Substitutions in a nanobody against a Dyadobacter Aha1-like domain

An aspartate sits on a helix of the target, its negative charge set among threonine, valine, glycine and phenylalanine neighbours. The target is the Activator of Hsp90 ATPase homologue 1/2-like C-terminal domain-containing protein from Dyadobacter, possibly just one domain of it, and the binder is a nanobody. Every structure and binding effect described here is computed, not measured.

Target sequence: MNDYQKHMETDQSAAVVYAALTEHIQHWWSTDLTGAAAQAGDSFTIGFGETRKTFKILEATPCTRVVWTCTKAYIDLNSLQNKGEWVGTRLVWTLDDRGENTTLTFLHEGLSPDLECYTVCEDGWNTFLASLGDYLATGKGAPFLKV

Starting nanobody: QVQLQESGGGLVMTGGSLRLSCAVSGRTDRVYAMAWFRQAPGKEREFVSGMRLYDGSTYSADSVKDRFTISRDKTKNTVYLQMNSLKPEDTAVYYCAARVQFVYSDKFLERGMDYWGQGTQVTVSS

Here is the predicted structure of the unmutated complex.
Amino acid sequence: MNDYQKHMETDQSAAVVYAALTEHIQHWWSTDLTGAAAQAGDSFTIGFGETRKTFKILEATPCTRVVWTCTKAYIDLNSLQNKGEWVGTRLVWTLDDRGENTTLTFLHEGLSPDLECYTVCEDGWNTFLASLGDYLATGKGAPFLKV
Amino acid sequence: QVQLQESGGGLVMTGGSLRLSCAVSGRTDRVYAMAWFRQAPGKEREFVSGMRLYDGSTYSADSVKDRFTISRDKTKNTVYLQMNSLKPEDTAVYYCAARVQFVYSDKFLERGMDYWGQGTQVTVSS
């Protein structure tokens, strides 16, 4: 199994990392965001031009774990037969506060090289997880800017 | 900061060929996509052909897809537009454009381009 995953470290507390994933998504991922991501049962939609993805929060355990599931997706790539490939996948964020730093582990269950969108979506995650790292380190990310 | 410089424009007879070049300098590590647009007098600027740089995939407008080819020389940081079987309606100023903002899309919208060259004139005579 080769589902997309990434491990990150930050000097910020787990509380700050948790807030980035629940309250400040627009500062690192995309400013085209509607809805809420603060607690289980919330839903938010995030956009990148015509690409839109909607997530439901399955778990939001403070400073520990956040789980989203993709409930609706339109990935605006002409090359895709299935523009909704993310639907049903899970986005698992695990936080481990180690005193001096916090480790963040991200796993996108169901996003693997078998999907048509994998190359583009992997590059997207690499880009925006770097943006999250910048946000945590400096207070300034590089999200997609809604036009 | 990304700088784009087009070259290779000029006057050509109907049925002829030209190759346009776009030299890319500056923060080239931040460029996700390159595209060619064109603008004929009195018309809006329109998409011609584009490339996503991380995987090399290309896209062209239907009106040119059988005649124009976008390509790249990674070692020279240069993107090309090979234009074959030119027609008078291809007469336009051709612009190179770069996108430094990642999107999940293979569409190349004018408003989604972050940097533009100054343009090079292509004139196709009868």
């Amino acid at each position: 199994m080769n589902d997309y995953q990434k491990h990150m470290e930050t000097d910020q507390s787990a509380a700050v990392v948790y807030a980035a994933l629940t309250e400040h998504i627009q500062h690192w991922w995309s400013t085209d965001l509607t809805g809420a991501a603060a607690q289980a049962g919330d839903s938010f939609t995030i956009g990148f031009g015509e690409t839109r993805k909607t997530f439901k929060i399955l778990e939001a355990t403070p400073c520990t774990r956040v789980v989203w599931t993709c409930t609706k997706a339109y990935i605006d790539l002409n090359s895709l037969q299935n523009k909704g490939e993310w639907v049903g996948t899970r986005l698992v964020w695990t936080l481990d506060d180690r005193g001096e730093n916090t480790t963040l582990t991200f796993l996108h269950e169901g996003l693997s090289p078998d999907l048509e969108c994998y190359t583009v979506c992997e590059d997207g995650w690499n880009t925006f997880l770097a943006s999250l790292g910048d946000y945590l380190a400096t207070g300034k990310g590089a999200p997609f800017l809604k036009v | 900061q990304v700088q784009l410089q087009e070259s290779g424009g000029g006057l050509v007879m109907t049925g002829g060929s030209l190759r346009l070049s776009c030299a890319v300098s500056g923060r080239t590590d931040r460029v996700y996509a390159m595209a060619w647009f064109r603008q004929a007098p009195g018309k809006e600027r329109e998409f011609v052909s584009g490339m996503r740089l991380y995987d090399g995939s290309t896209y062209s407008a239907d009106s040119v897809k059988d005649r124009f080819t976008i390509s790249r020389d990674k070692t020279k940081n240069t993107v090309y537009l090979q234009m074959n079987s030119l027609k008078p309606e291809d007469t336009a100023v051709y612009y190179c454009a770069a996108r430094v903002q990642f999107v999940y899309s293979d569409k190349f919208l004018e408003r989604g381009m972050d940097y533009w060259g100054q343009g090079t004139q292509v004139t196709v005579s009868s």

Residues are numbered sequentially along each chain, not by an antibody scheme. Each variant is built on the current lead and compared with it. The first lead is the starting nanobody, which has no reliably modelled position on the target.

1. Predicted effect of D106→F, in CDR3: a decline in affinity from the current lead. The substitution trades a small acid for a large hydrophobic ring. Neither design settles convincingly on the target, so contacts cannot explain the difference. D106 stays.

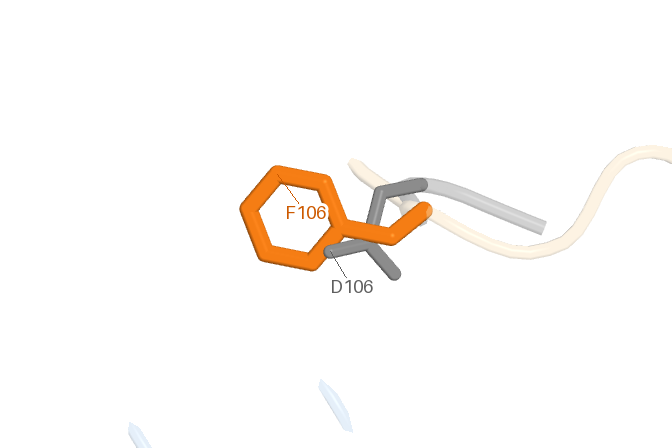
D106→F, with the old binder laid onto the new pose and no target residue near enough to draw; close-ups show the old side chain in gray, the new one in orange and target residues in blue. The close-ups each come from a single predicted structure, whose polar contacts are dashed; only those that persist from model to model count as bonds in the text.

2. In the R52→L variant, predicted recognition of the target is better. The nanobody now takes up a definable pose, although L52, in CDR2, makes no consistent contact itself. The benefit may be indirect, with the loss of a long, charged side chain letting nearby loops settle. This variant becomes the current lead.

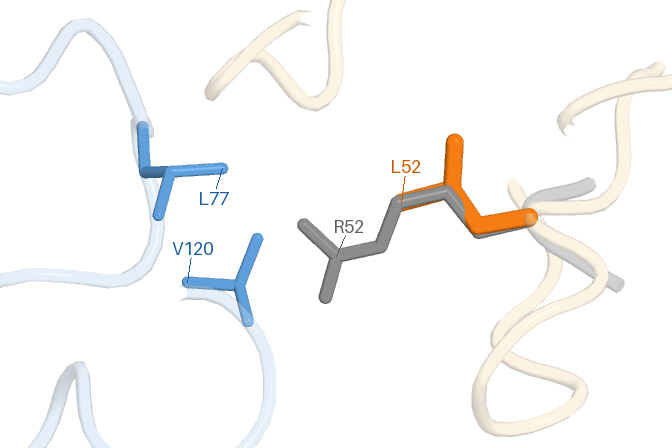
R52→L, shown with target L77 and V120.

3. The modelled consequence of Y32→F is preserved binding. In CDR1, Y32 rests against target T127, whereas phenylalanine, the same ring without a hydroxyl, only grazes D123 and T127. The hydroxyl appears to contribute little in this design. With nothing gained, the lead keeps Y32.

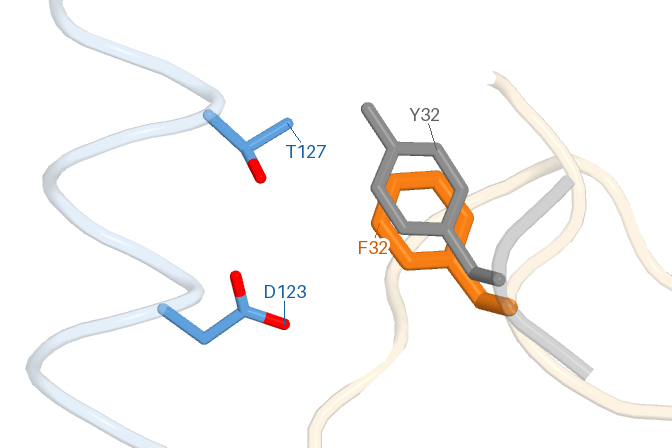
Y32→F, shown with target D123 and T127.

4. The short version for Y104→A: likely no change in predicted binding. This CDR3 tyrosine packs against target F48, T51, C121 and G124, and its backbone hydrogen-bonds to T51. Alanine keeps only the backbone bond, and binder D106 also loses a hydrogen bond to the backbone of target S79. The contacts do not explain why so much packing can be spared. Y104 is retained.

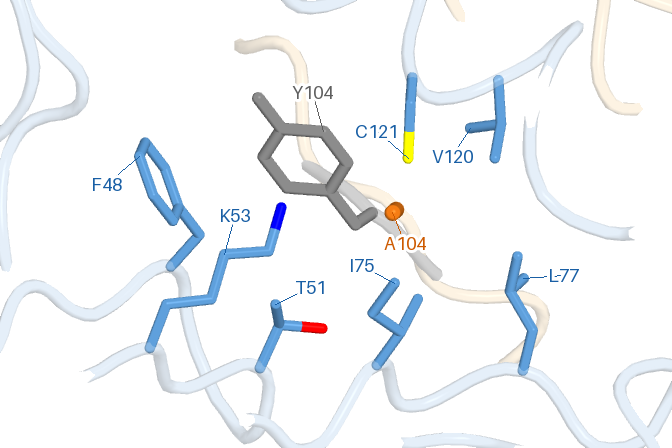
Y104→A, shown with target F48, T51, K53, I75, L77, V120 and C121.

5. Predicted effect of L53→R: an improvement in affinity over the current lead. Leucine at this CDR2 position has no lasting contact with the target, while arginine forms a salt bridge with D123, the helix aspartate. A long, positively charged side chain can reach an acid that leucine has no way to pair with, which plausibly accounts for the gain. R53 is carried forward.

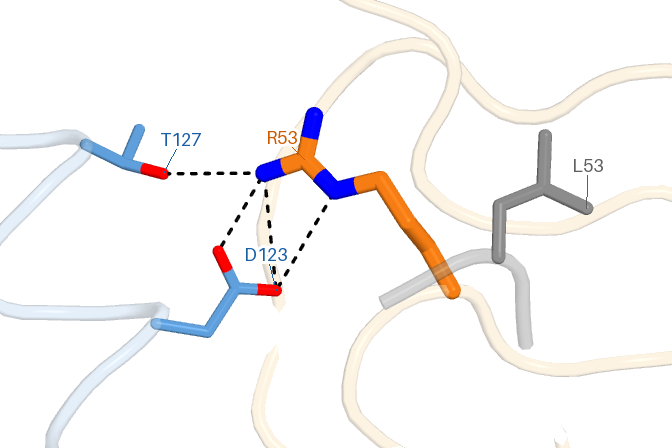
L53→R, shown with target D123 and T127.

6. In the Y54→F variant, modelled recognition of the target is intact. Both rings pack from CDR2 against T119, V120 and D123 on the target helix. This suggests that the ring does the work and the hydroxyl is optional. The lead keeps Y54.

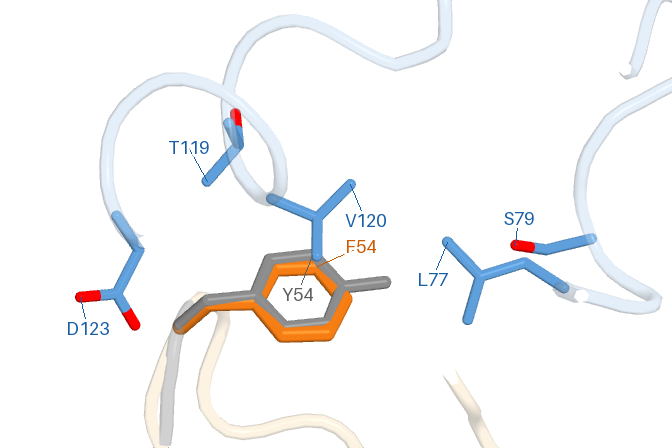
Y54→F, shown with target L77, S79, T119, V120 and D123.

7. The predicted consequence of Y104→H is greatly weakened binding. Histidine keeps the backbone bond and packing with target T51, but exchanges F48, C121 and G124 for I75, L77 and V120. Since alanine was tolerated in an earlier lead, losing the tyrosine is unlikely to be the whole cause. A polar imidazole pressed against hydrophobic residues may cost more than leaving the space empty. Y104 stays.

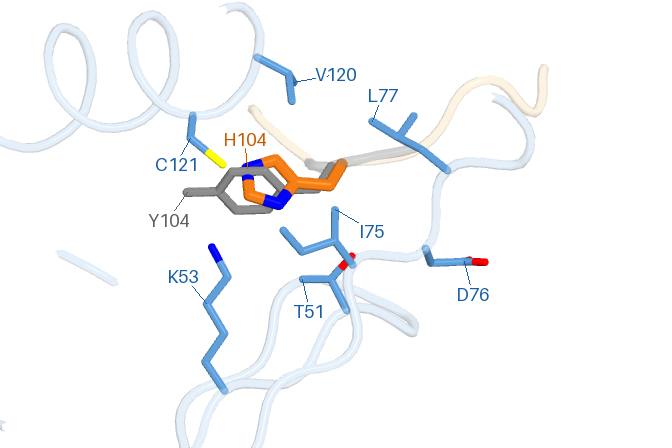
Y104→H, shown with target T51, K53, I75, D76, L77, V120 and C121.

8. The short version for R30→T/F102→R: much worse binding is expected. In the lead, R30 of CDR1 only brushes target D134 and A142, while F102 of CDR3 lies against V120, D123, G124 and F128. The variant has no dependable pose. Putting a charge on that largely nonpolar patch is a plausible cause, but the two substitutions cannot be separated. Neither is kept.

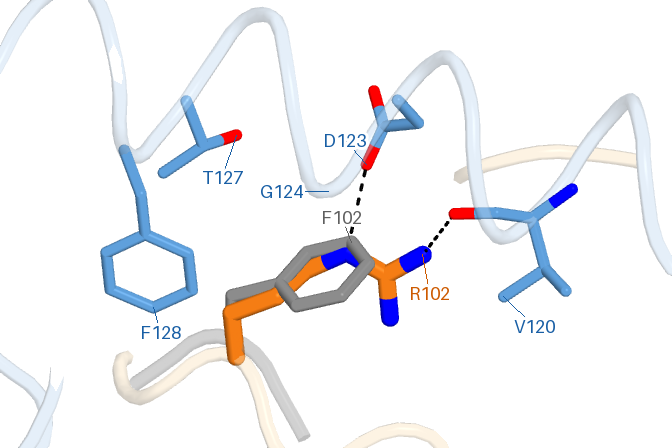
F102→R, shown with target V120, D123, G124, T127 and F128.

9. Predicted effect of D106→T: a steep decline in affinity from the current lead. D106 packs against target L77 and N78 and hydrogen-bonds to the backbone of N78 and S79. With threonine, the model no longer places the nanobody reliably. A carboxylate is a good acceptor for a loop's backbone amides, and neither threonine nor the earlier phenylalanine supplies one, which may explain both declines. D106 remains.

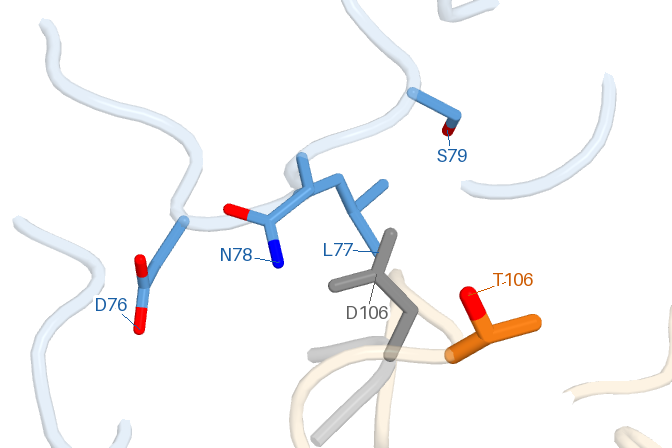
D106→T, with the variant laid onto the earlier design's pose beside target D76, L77, N78 and S79.

10. In the Y32→L variant, predicted recognition of the target is far poorer. Leucine gives up the contact with target T127. Elsewhere, binder Y54 loses its packing on D123, and binder Q101 its packing on L145. Given that phenylalanine was tolerated, an aromatic ring here probably helps to support the neighbouring loops. Y32 is retained.

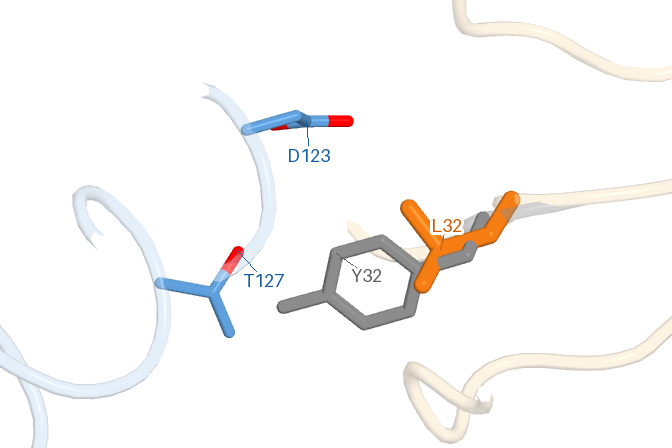
Y32→L, shown with target D123 and T127.

11. The modelled consequence of F102→I is preserved binding. Isoleucine keeps target F128 and picks up T127, but leaves V120, D123 and G124. Further along CDR3, V103 gains a backbone hydrogen bond to target T51, while Y104 gains a backbone-to-backbone bond with D76 and shifts its packing from C121 to V120. The loop seems able to adjust around a smaller hydrophobic residue. The lead keeps F102.

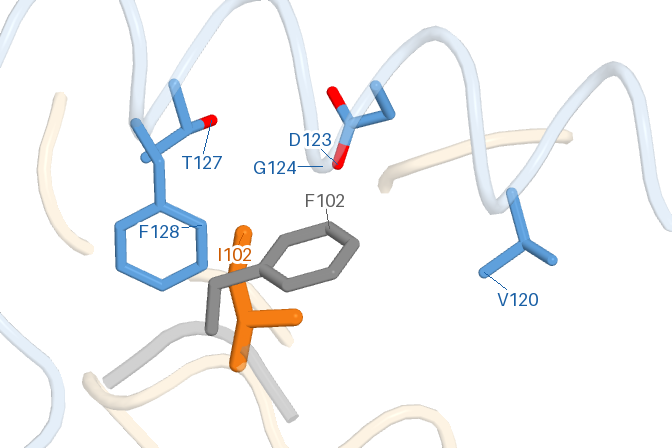
F102→I, shown with target V120, D123, G124, T127 and F128.

12. The short version for R30→V/D55→H: likely much worse binding in the model. Valine drops the faint contacts of R30 with target D134 and A142, and in CDR2 a light touch by D55 on T119 becomes one by H55 on D123. The larger losses are next door, where binder R53 loses its salt bridge and Y54 comes away from target T119 and V120. Even peripheral residues may therefore help position the main contacts, though neither substitution can be singled out. Both are discarded.

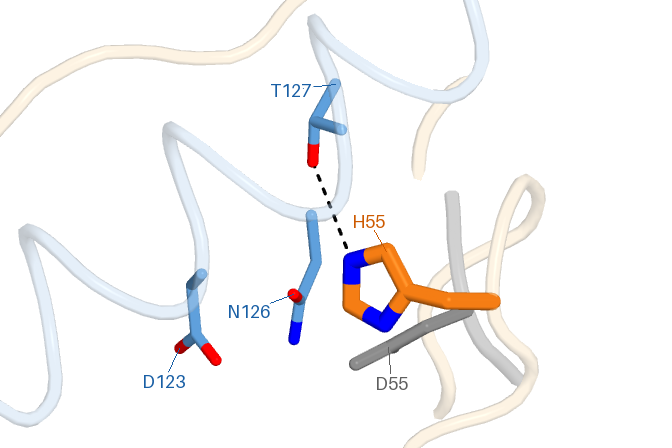
D55→H, with the old binder laid onto the new pose beside target D123, N126 and T127.

13. Predicted effect of Y54→K: a large fall in affinity from the current lead. Lysine still touches target T119 and D123 but loses V120. The R53 salt bridge and the packing of Y32 on target T127 also disappear, and a new hydrogen bond from binder S105 to the backbone of D76 does not compensate. A flexible cation seems a poor replacement for either ring, even beside an acid, and may compete with R53. Y54 stays.

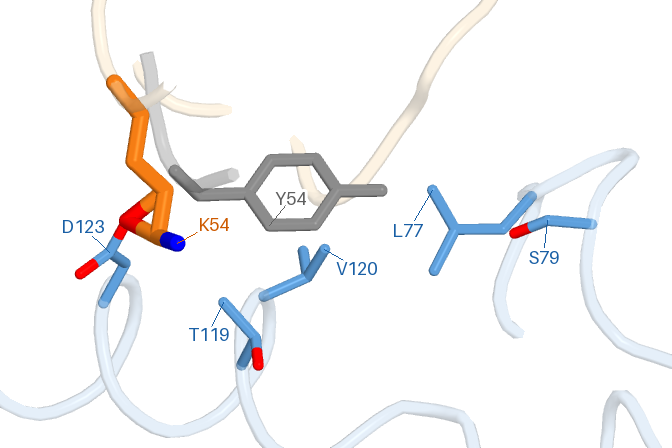
Y54→K, shown with target L77, S79, T119, V120 and D123.

14. In the K107→R variant, computed recognition of the target is unchanged. Either base forms a salt bridge from CDR3 to target D76, so the two appear interchangeable. The variant also loses the packing of Q101 on target L145 and the backbone bond from Y104 to T51, at no evident cost. K107 is retained.

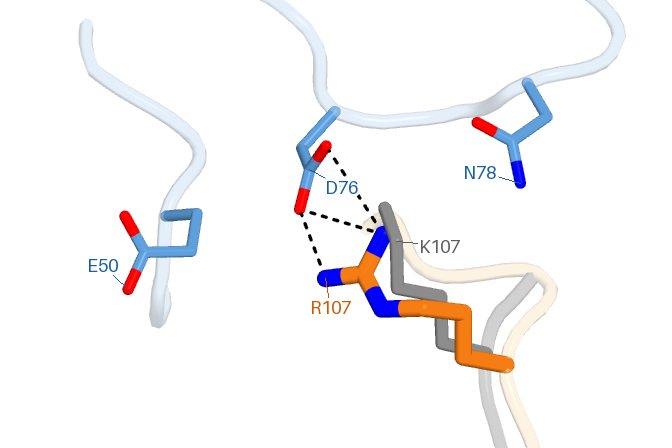
K107→R, shown with target E50, D76 and N78.

15. The predicted consequence of Q101→Y/D106→E is strengthened binding. In CDR3, Q101 packs on target F144 and L145 and hydrogen-bonds to the L145 backbone, whereas Y101 has no persistent contact. E106 keeps the aspartate's contacts with L77, N78 and S79 and adds a hydrogen bond to the S79 side chain. Binder Y32 gains packing on D123, and Y104 gains packing on L77 and a hydrogen bond to target K53. In exchange, Y104 loses C121 and its backbone bond to T51, and the K107 salt bridge breaks. The longer acid may suit the target loop better, but neither substitution is tested alone. Both are carried forward.

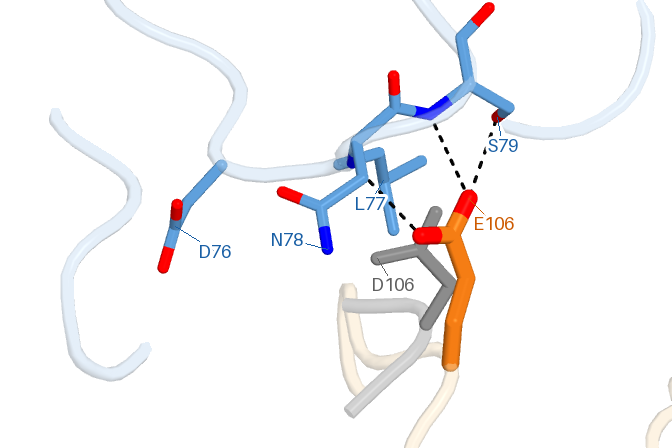
D106→E, shown with target D76, L77, N78 and S79.

The best design overall carries R52→L/L53→R/Q101→Y/D106→E. It is predicted to bind far better than the starting nanobody, and its interface is modelled with confidence.

Final nanobody: QVQLQESGGGLVMTGGSLRLSCAVSGRTDRVYAMAWFRQAPGKEREFVSGMLRYDGSTYSADSVKDRFTISRDKTKNTVYLQMNSLKPEDTAVYYCAARVYFVYSEKFLERGMDYWGQGTQVTVSS

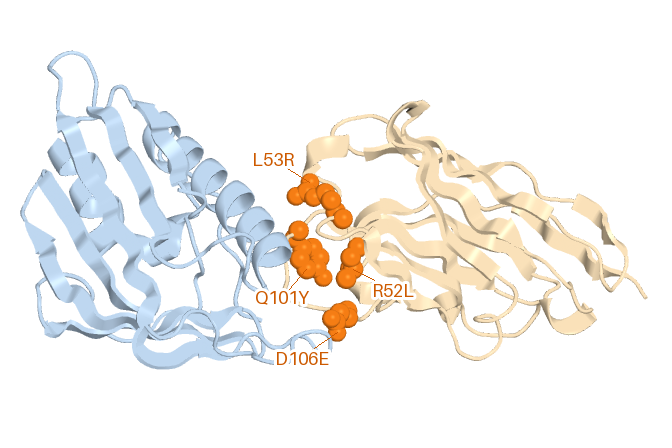
The whole final complex, with the target in pale blue, the binder in pale orange and side chains that differ from the start as orange spheres.

On the target's helical surface, the predictions favor a salt bridge surrounded by hydrophobic packing. Arginine at binder position 53 pairs with target D123. Position 54 wants an aromatic ring against T119, V120 and D123, as does position 32 against D123 and T127, to which the final Y32 also hydrogen-bonds. Position 102 accepts phenylalanine or isoleucine near target F128, and its neighbour V103 rests on F144.

Across the target's strands and loop, binder Y104 packs on F48, T51, I75 and L77, as well as helical V120, and hydrogen-bonds to K53, although alanine is tolerated in an earlier lead. Position 106 favors an acid facing the backbone of target N78 and S79, with glutamate in the best design. Leucine is preferred over arginine at 52 despite making no steady contact, and the salt bridge from 107 appears dispensable.

The predictions argue against leucine at 32, lysine at 54, histidine at 104, and threonine or phenylalanine at 106. They also disfavor R30→T/F102→R and R30→V/D55→H, though only as pairs.